The binder, a nanobody, covers a surface of short strands and adjoining loops on the AraC-type arabinose-binding/dimerisation domain-containing protein from Dichelobacter nodosus. Aliphatic side chains and glycines make up much of this surface, alongside several polar residues.

Target sequence: MQHYALDPNALLGGILAEDETQQIVQLALQKGNEIPPYCANAVILLIVFNGRAEIITQQEKYTAAQYDIIRLAANERHRISALEDNTLILAVKQFVAA

Starting nanobody: QVQLQESGGGLVQAGGSLRLSCAASGRTSGIKIMAWFRQTPGKEREFVAAIQLDLDIELYADSVKGRLTISRGNAKNTVSLQMNVLKPDDTAVYYCAAVEGLKSIEEAYWGQGTQVTVSS

Predicted complex (target, then binder):
């Protein structure tokens, strides 16, 4: 068993865990911070623990708040814009087998 | 222990460009974020830009977006700040910061700062 704790005070965040099948990332953003357009060969879950963020894909835009879960398909290009200070997001990447 | 050395500051006319550089030395293996902050007298230190080195995620303050660019330097554990279309309001001491993975800015290593002065 491995366990991790989110740290809302971590700058930008970072990788909490990573192996051949998964990457788990904490994003800690302030209002106006943007994650530029990104995609991966992975299904991505974005879980908002605090604050609010706008998730923008090619097809739609969604404002995610605390406790929202956003599921992004493999290779779905997206960007993230924090709408509040102390926006804390957990990103879980499930890599698609080659 | 981590030491940071900034360089590239100076005097430049408005509309000009400067390139700042920061090199980290010492026990750098745990450093995952490098950032630039700036400070004018009588004000709090202001975030400018950061890069998360494992994820290649770059963040910018709204006030500098589109004019300033953070990037990795050619040397290991080096970052730079390309500053274009400089304005007098960009005059400040620019500080490099380095943060160990999942640590906060309060736990950052800081450089001595480099002065950037933008004249009319």
């Amino acid at each position: 068993m491995q366990h991790y704790a989110l740290d809302p005070n971590a700058l930008l965040g970072g990788i909490l865990a990573e192996d051949e099948t998964q990457q788990i990332v904490q994003l800690a953003l302030q209002k106006g911070n943007e994650i530029p357009p990104y995609c991966a060969n992975a299904v991505i879950l974005l879980i908002v623990f605090n604050g609010r963020a706008e998730i923008i894909t090619q097809q739609e835009k969604y404002t995610a708040a605390q406790y929202d879960i956003i599921r992004l398909a493999a290779n779905e290009r997206h960007r993230i814009s924090a709408l509040e200070d102390n926006t804390l997001i957990l990103a879980v990447k499930q890599f698609v087998a080659a | 222990q981590v030491q940071l050395q900034e360089s590239g500051g100076g005097l430049v006319q408005a509309g000009g460009s400067l390139r700042l550089s920061c090199a980290a030395s010492g026990r750098t293996s745990g450093i995952k974020i490098m950032a630039w902050f700036r400070q004018t007298p009588g004000k709090e230190r202001e975030f400018v830009a950061a890069i998360q080195l494992d994820l290649d995620i770059e963040l910018y303050a709204d006030s500098v977006k589109g004019r300033l660019t953070i990037s990795r330097g050619n040397a290991k554990n080096t970052v730079s700040l390309q500053m274009n279309v400089l304005k007098p309001d960009d005059t400040a001491v620019y500080y490099c910061a380095a943060v160990e993975g999942l640590k906060s800015i309060e736990e950052a290593y800081w450089g001595q700062g480099t002065q950037v002065t933008v004249s009319s």

All structures and binding effects described here come from computation rather than experiment. Numbering is sequential along each chain and follows no antibody scheme. Mutations are always in the nanobody, and each design is compared with its parent sequence, the best one so far.

The design with Gln52Thr in CDR2 and Leu102Tyr in CDR3 is predicted to fall far short of the starting sequence. Originally, Gln52 grazes target Leu12, Gly13 and Gly14, while Leu102 packs against target Gly13, Gly14 and Leu16. The variant cannot be placed reliably, and neither mutation can be blamed alone.

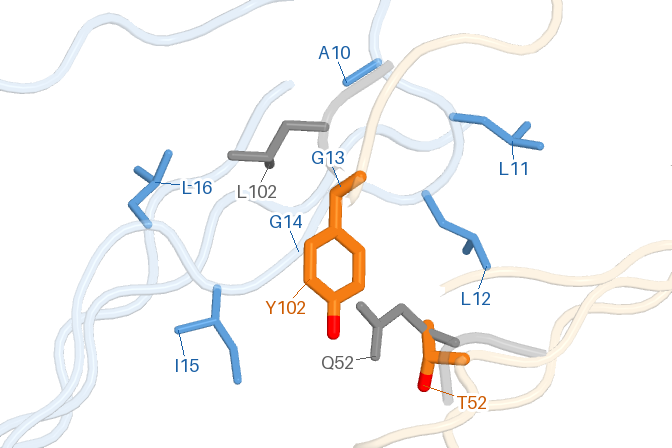
Gln52Thr and Leu102Tyr overlaid on the parent pose near target Leu12 to Leu16, with old side chains gray, new ones orange and target residues blue. Throughout, dashed lines are the polar contacts of just the one model drawn; a bond that most other predictions lack is treated as absent in the text.

The modelled interface after Ile33Gln in CDR1 and Leu59Ser in CDR2 is plausibly more stable. Ile33 lies against target Leu11 and Leu12; glutamine keeps the first contact and hydrogen-bonds to the backbone of target Leu12 and Gly13. Ser59 gives up packing with target Leu29 and Glu34 but hydrogen-bonds to target Asn33. The new polar bonds may outweigh the lost packing, and both mutations are carried forward.

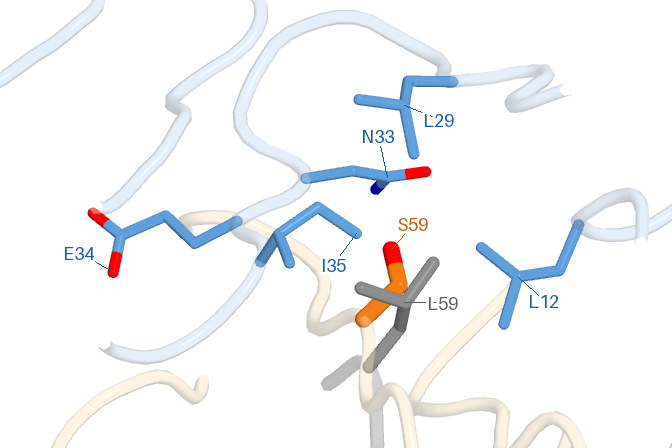
Leu59Ser beside target Leu12, Leu29, Asn33 and Glu34.

Swapping in Ile57Lys in CDR2 is expected to leave a much weaker binder. Ile57 rests on target Ile35, whereas the lysine variant has no dependable pose. A charge probably suits this hydrophobic contact poorly.

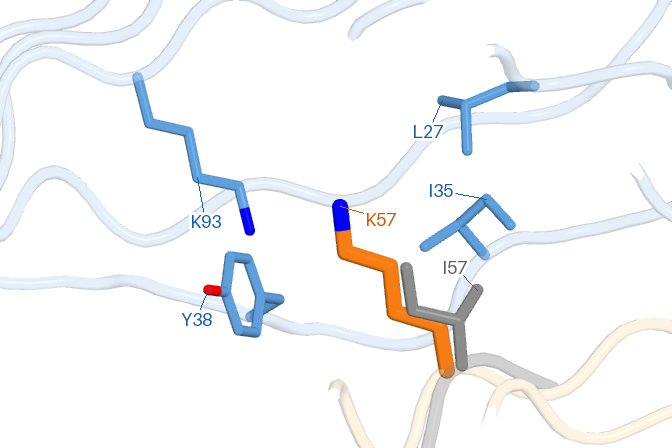
Ile57Lys with target Leu27, Ile35, Tyr38 and Lys93.

The design with Ala50Trp in CDR2 is predicted to underperform the parent sequence severely. Ala50 only brushes target Leu12, and with tryptophan no convincing complex emerges, perhaps because the gap cannot hold an indole ring.

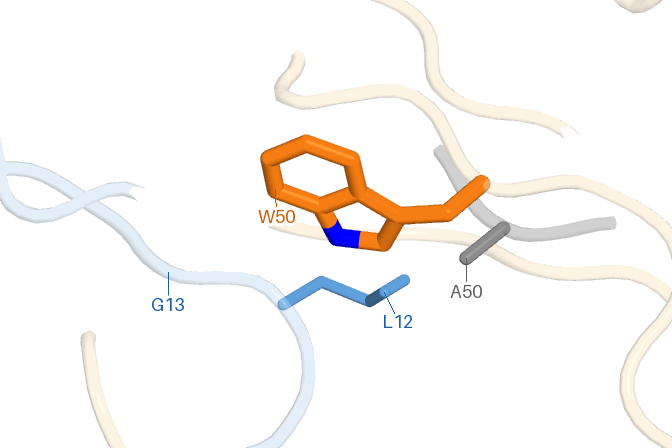
Ala50Trp next to target Leu12 and Gly13.

After Leu55His in CDR2, the computed interface is plausibly less stable. Leucine touches target Ile15 and Val25, but histidine reaches only Ile15, and the bond from Ser59 to target Asn33 also disappears. An aliphatic side chain seems a better match for this nonpolar pair.

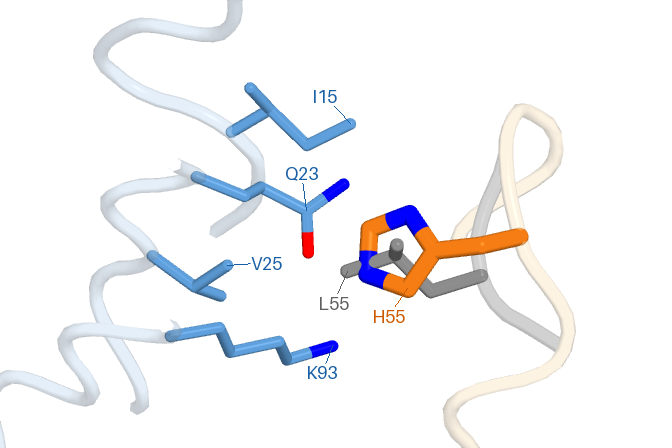
Leu55His with target Ile15, Gln23, Val25 and Lys93.

Introducing Ile105Tyr in CDR3 is expected to weaken binding greatly. Ile105 packs against target Leu11, but the variant's placement is too uncertain to show what tyrosine does there.

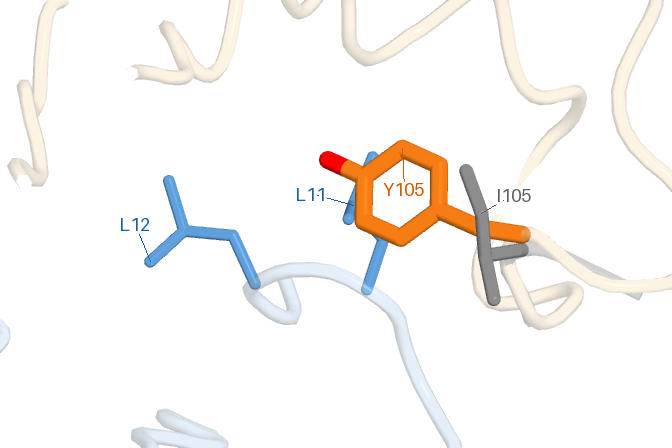
Ile105Tyr overlaid on the parent pose beside target Leu11 and Leu12.

The design with Ala35Ile in CDR1 and Leu102Phe trails the parent sequence by a wide predicted margin. Ala35 sits just within reach of target Leu11, and Leu102 covers target Gly13, Gly14 and Leu16. No reliable pose is found, and added bulk at either position could be responsible.

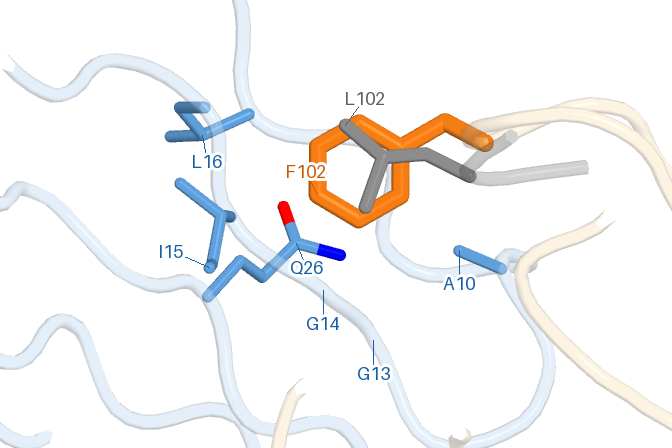
Leu102Phe near target Gly13, Gly14, Leu16 and Gln26.

With Lys103Ile and Ile105Phe in CDR3, the modelled interface is plausibly far less stable. Both original residues engage target Leu11, Lys103 through a backbone-to-backbone hydrogen bond and Ile105 through packing. The variant lacks a well-defined binding mode, so the fate of these contacts is unknown.

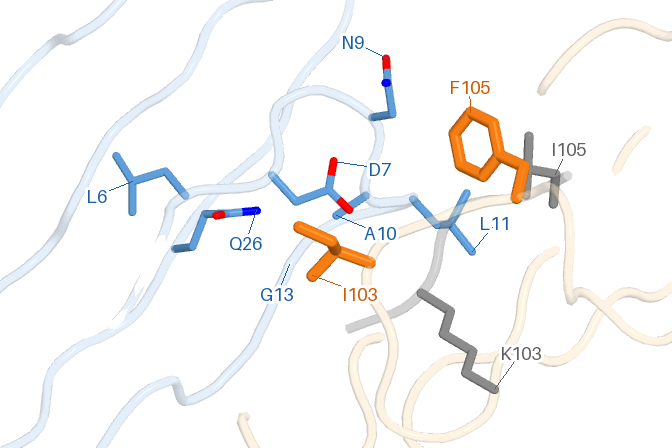
Lys103Ile and Ile105Phe overlaid on the parent pose near target Asp7, Asn9 and Leu11.

Swapping in Gln52Ile and Ser59Ala is expected to give a much stronger binder. Ile52 keeps glutamine's contacts with target Leu12 and Gly14 and adds Gly13. Ala59 stays on target Leu12 but loses serine's packing and hydrogen bond with target Asn33. Framework Tyr60 gains a backbone bond to target Glu34 and packing on Pro36, while Leu102 leaves target Leu16. Better nonpolar fit and backbone pairing may explain the gain, and both mutations join the parent sequence.

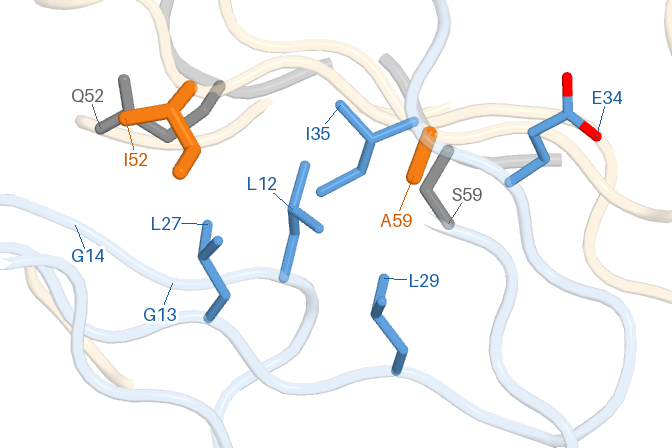
Gln52Ile and Ser59Ala with target Leu12, Gly13, Gly14 and Glu34.

The design with Ala35Tyr and, in CDR3, Ser104Met is predicted to bind far less well than this new parent. Ala35 skims target Leu11 and Ser104 meets target Asn9. Their larger replacements yield no trustworthy pose, possibly through crowding at one or both sites.

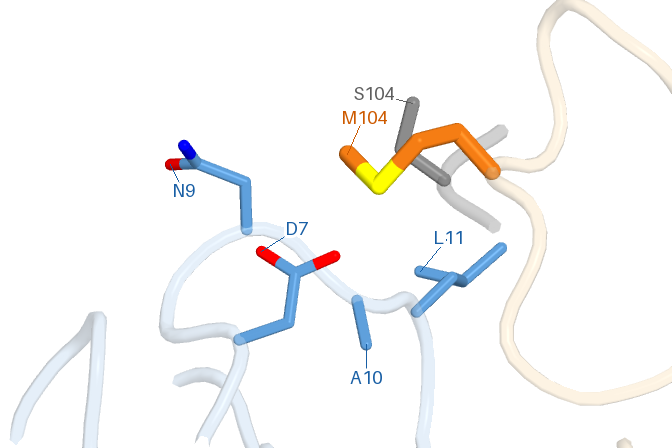
Ser104Met near target Asp7, Asn9, Ala10 and Leu11.

The computed interface after Gln33Arg is plausibly much less stable. Arginine bonds to the target backbone at Leu11 and Gly13, in place of Leu12 and Gly13. In the framework, Phe37 loses target Leu11, Phe47 loses target Asn33, and Tyr60 loses its bond to target Glu34. Although Ala59 gains contact with target Asn33, the longer, charged side chain appears to unsettle the wider interface.

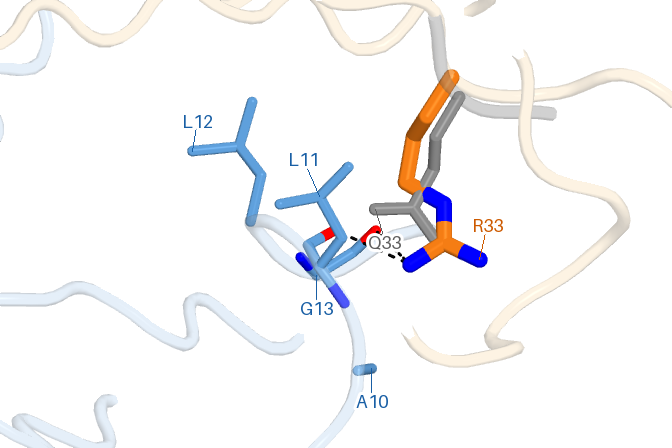
Gln33Arg against target Ala10 to Gly13.

Introducing Gln33Met and Leu102Thr is expected to leave a far weaker binder. Methionine cannot reproduce glutamine's hydrogen bonds to the target backbone, and threonine offers less nonpolar surface than leucine to target Gly13 and Gly14. Either could matter, but there is no credible pose to consult.

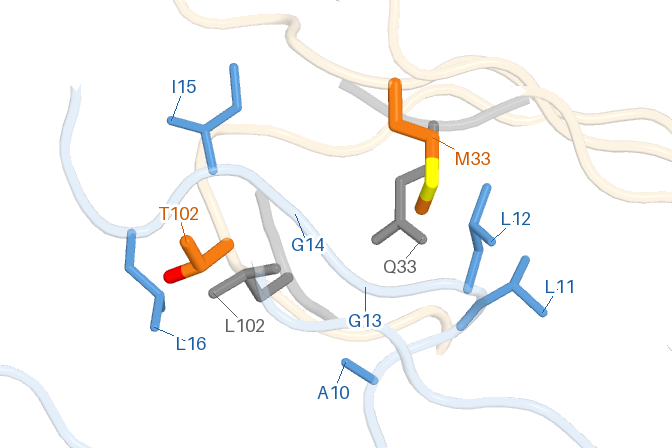
Gln33Met and Leu102Thr along target Ala10 to Leu16.

The design with Ile57Leu and Ile105Tyr roughly matches the parent sequence in predicted binding and is not adopted. Leu57 retains target Ile35 and adds Leu27, while Tyr105 largely loses isoleucine's contact with target Leu11. These effects may cancel, although the newer parent could also explain why tyrosine is tolerated here.

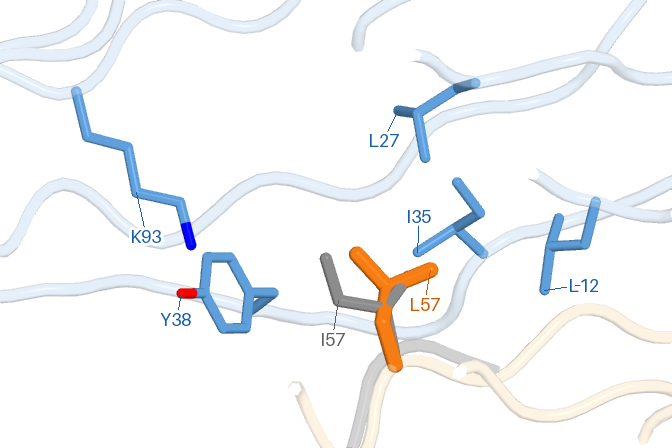
Ile57Leu among target Leu12, Leu27, Ile35 and Tyr38.

After Gln33Arg and Val99Leu in CDR3, the modelled interface is plausibly far less stable. Arginine again moves a hydrogen bond from target Leu12 to Leu11, and Leu99 scarcely reaches target Leu11, where valine packs. That target residue gains Phe47 as a partner but loses Ile105 and its backbone bond with Lys103. Since Gln33Arg is costly alone, the contribution of Val99Leu is unclear.

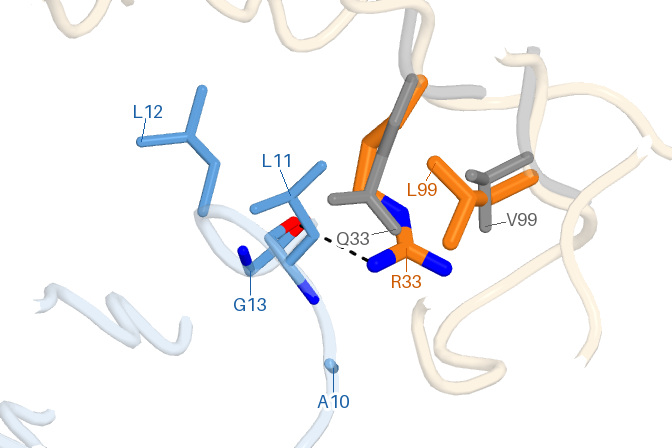
Gln33Arg and Val99Leu around target Leu11, Leu12 and Gly13.

Swapping in Leu102Ile and Lys103Arg is expected to leave an about equally good binder, so the parent sequence stands. Ile102 trades target Gly13 for Asp7 while keeping Gly14. Arg103 preserves both the positive charge and the backbone bond to target Leu11, consistent with a conservative exchange.

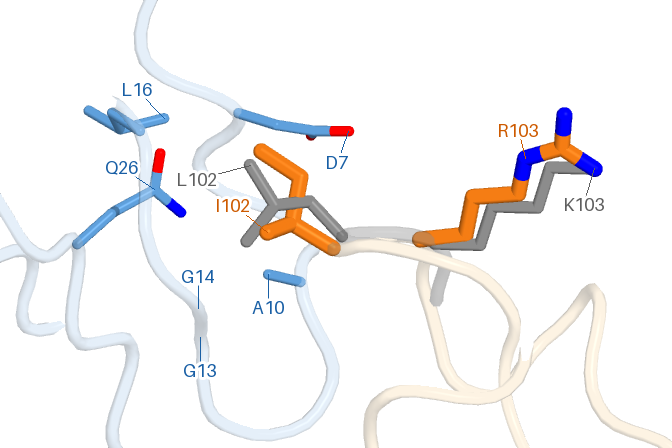
Leu102Ile and Lys103Arg near target Asp7, Gly13 and Gly14.

The design with Ile52Leu is predicted to be on a par with the parent sequence and is not kept. Both isomers cover target Leu12, Gly13 and Gly14, so branching seems to matter little, although Gln33 no longer packs against target Gly13.

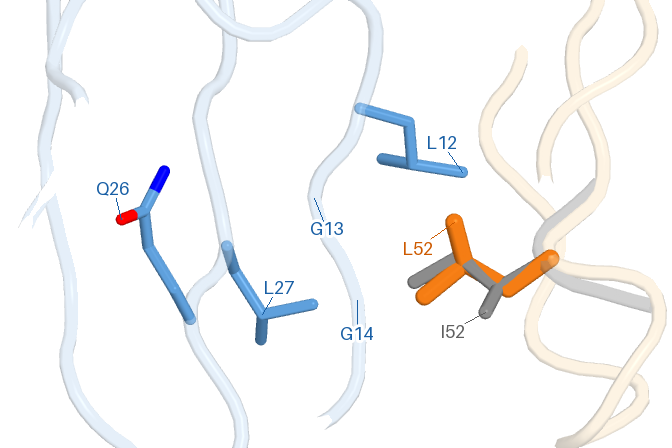
Ile52Leu over target Leu12, Gly13 and Gly14.

The computed interface after Ile57Val and Glu58Tyr in CDR2 is plausibly less stable. The shorter valine loses target Ile35 and only grazes Leu12 and Leu27. Tyr58 packs against target Pro36, which glutamate hardly reaches, but this apparently does not compensate.

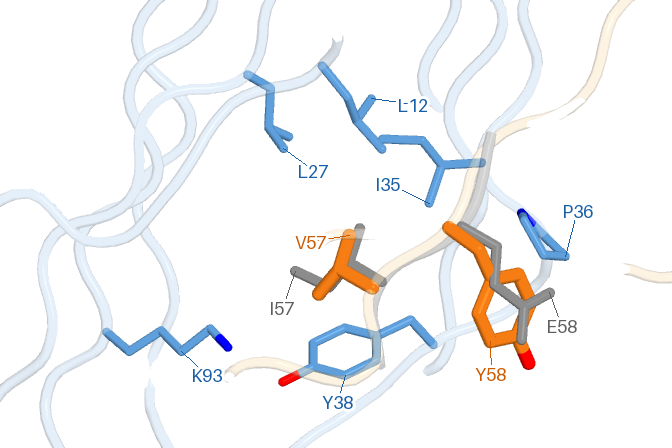
Ile57Val and Glu58Tyr with target Leu12, Leu27, Ile35 and Pro36.

Introducing Leu102Arg is expected to give a stronger binder. Arginine keeps leucine's contacts with target Gly13 and Gly14 and adds Asp7 and Leu16. It also forms a salt bridge with target Asp7 and hydrogen bonds to target Gln26 and the Ala5 backbone. Its flexible stem probably supplies packing while the charged tip reaches polar partners, outweighing the lost packing of Gln33 on target Gly13. The mutation is retained.

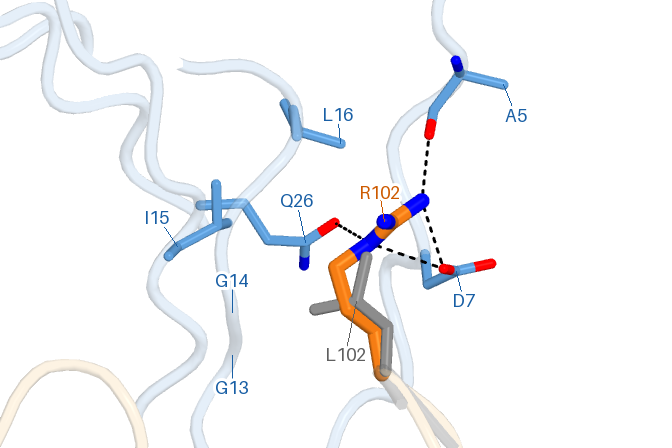
Leu102Arg with target Ala5, Asp7, Gly13, Gly14, Leu16 and Gln26.

The best design overall carries Ile33Gln, Gln52Ile, Leu59Ala and Leu102Arg. Its interface is modelled with confidence, and it is predicted to bind far better than the starting nanobody.

Final sequence: QVQLQESGGGLVQAGGSLRLSCAASGRTSGIKQMAWFRQTPGKEREFVAAIILDLDIEAYADSVKGRLTISRGNAKNTVSLQMNVLKPDDTAVYYCAAVEGRKSIEEAYWGQGTQVTVSS

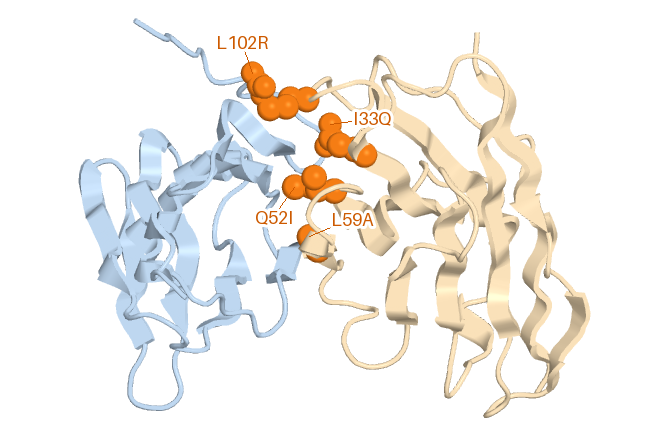
The whole final complex, with the target pale blue, the binder pale orange and side chains that differ from the start as orange spheres.

The predictions favor a binder that surrounds target Leu11 to Gly14 with close packing and backbone hydrogen bonds. Glutamine at binder position 33, isoleucine or leucine at 52 and a small residue at 59 suit this stretch, though their gains arise in paired mutations. Arginine at 102 links it to target Asp7 and Gln26. Aliphatic side chains are favored at 55, facing target Ile15 and Val25, at 57, facing target Ile35, and at 99 and 105, facing target Leu11. Binder Tyr60, Asp62 and Lys103 add backbone pairing, and Lys65 forms a salt bridge with target Glu34.

The predictions disfavor arginine at 33, tryptophan at 50, histidine at 55 and lysine at 57. Larger residues at 35 and aromatics at 102 fare poorly but appear only alongside other mutations, while the cost of tyrosine at 105 depends on the surrounding sequence.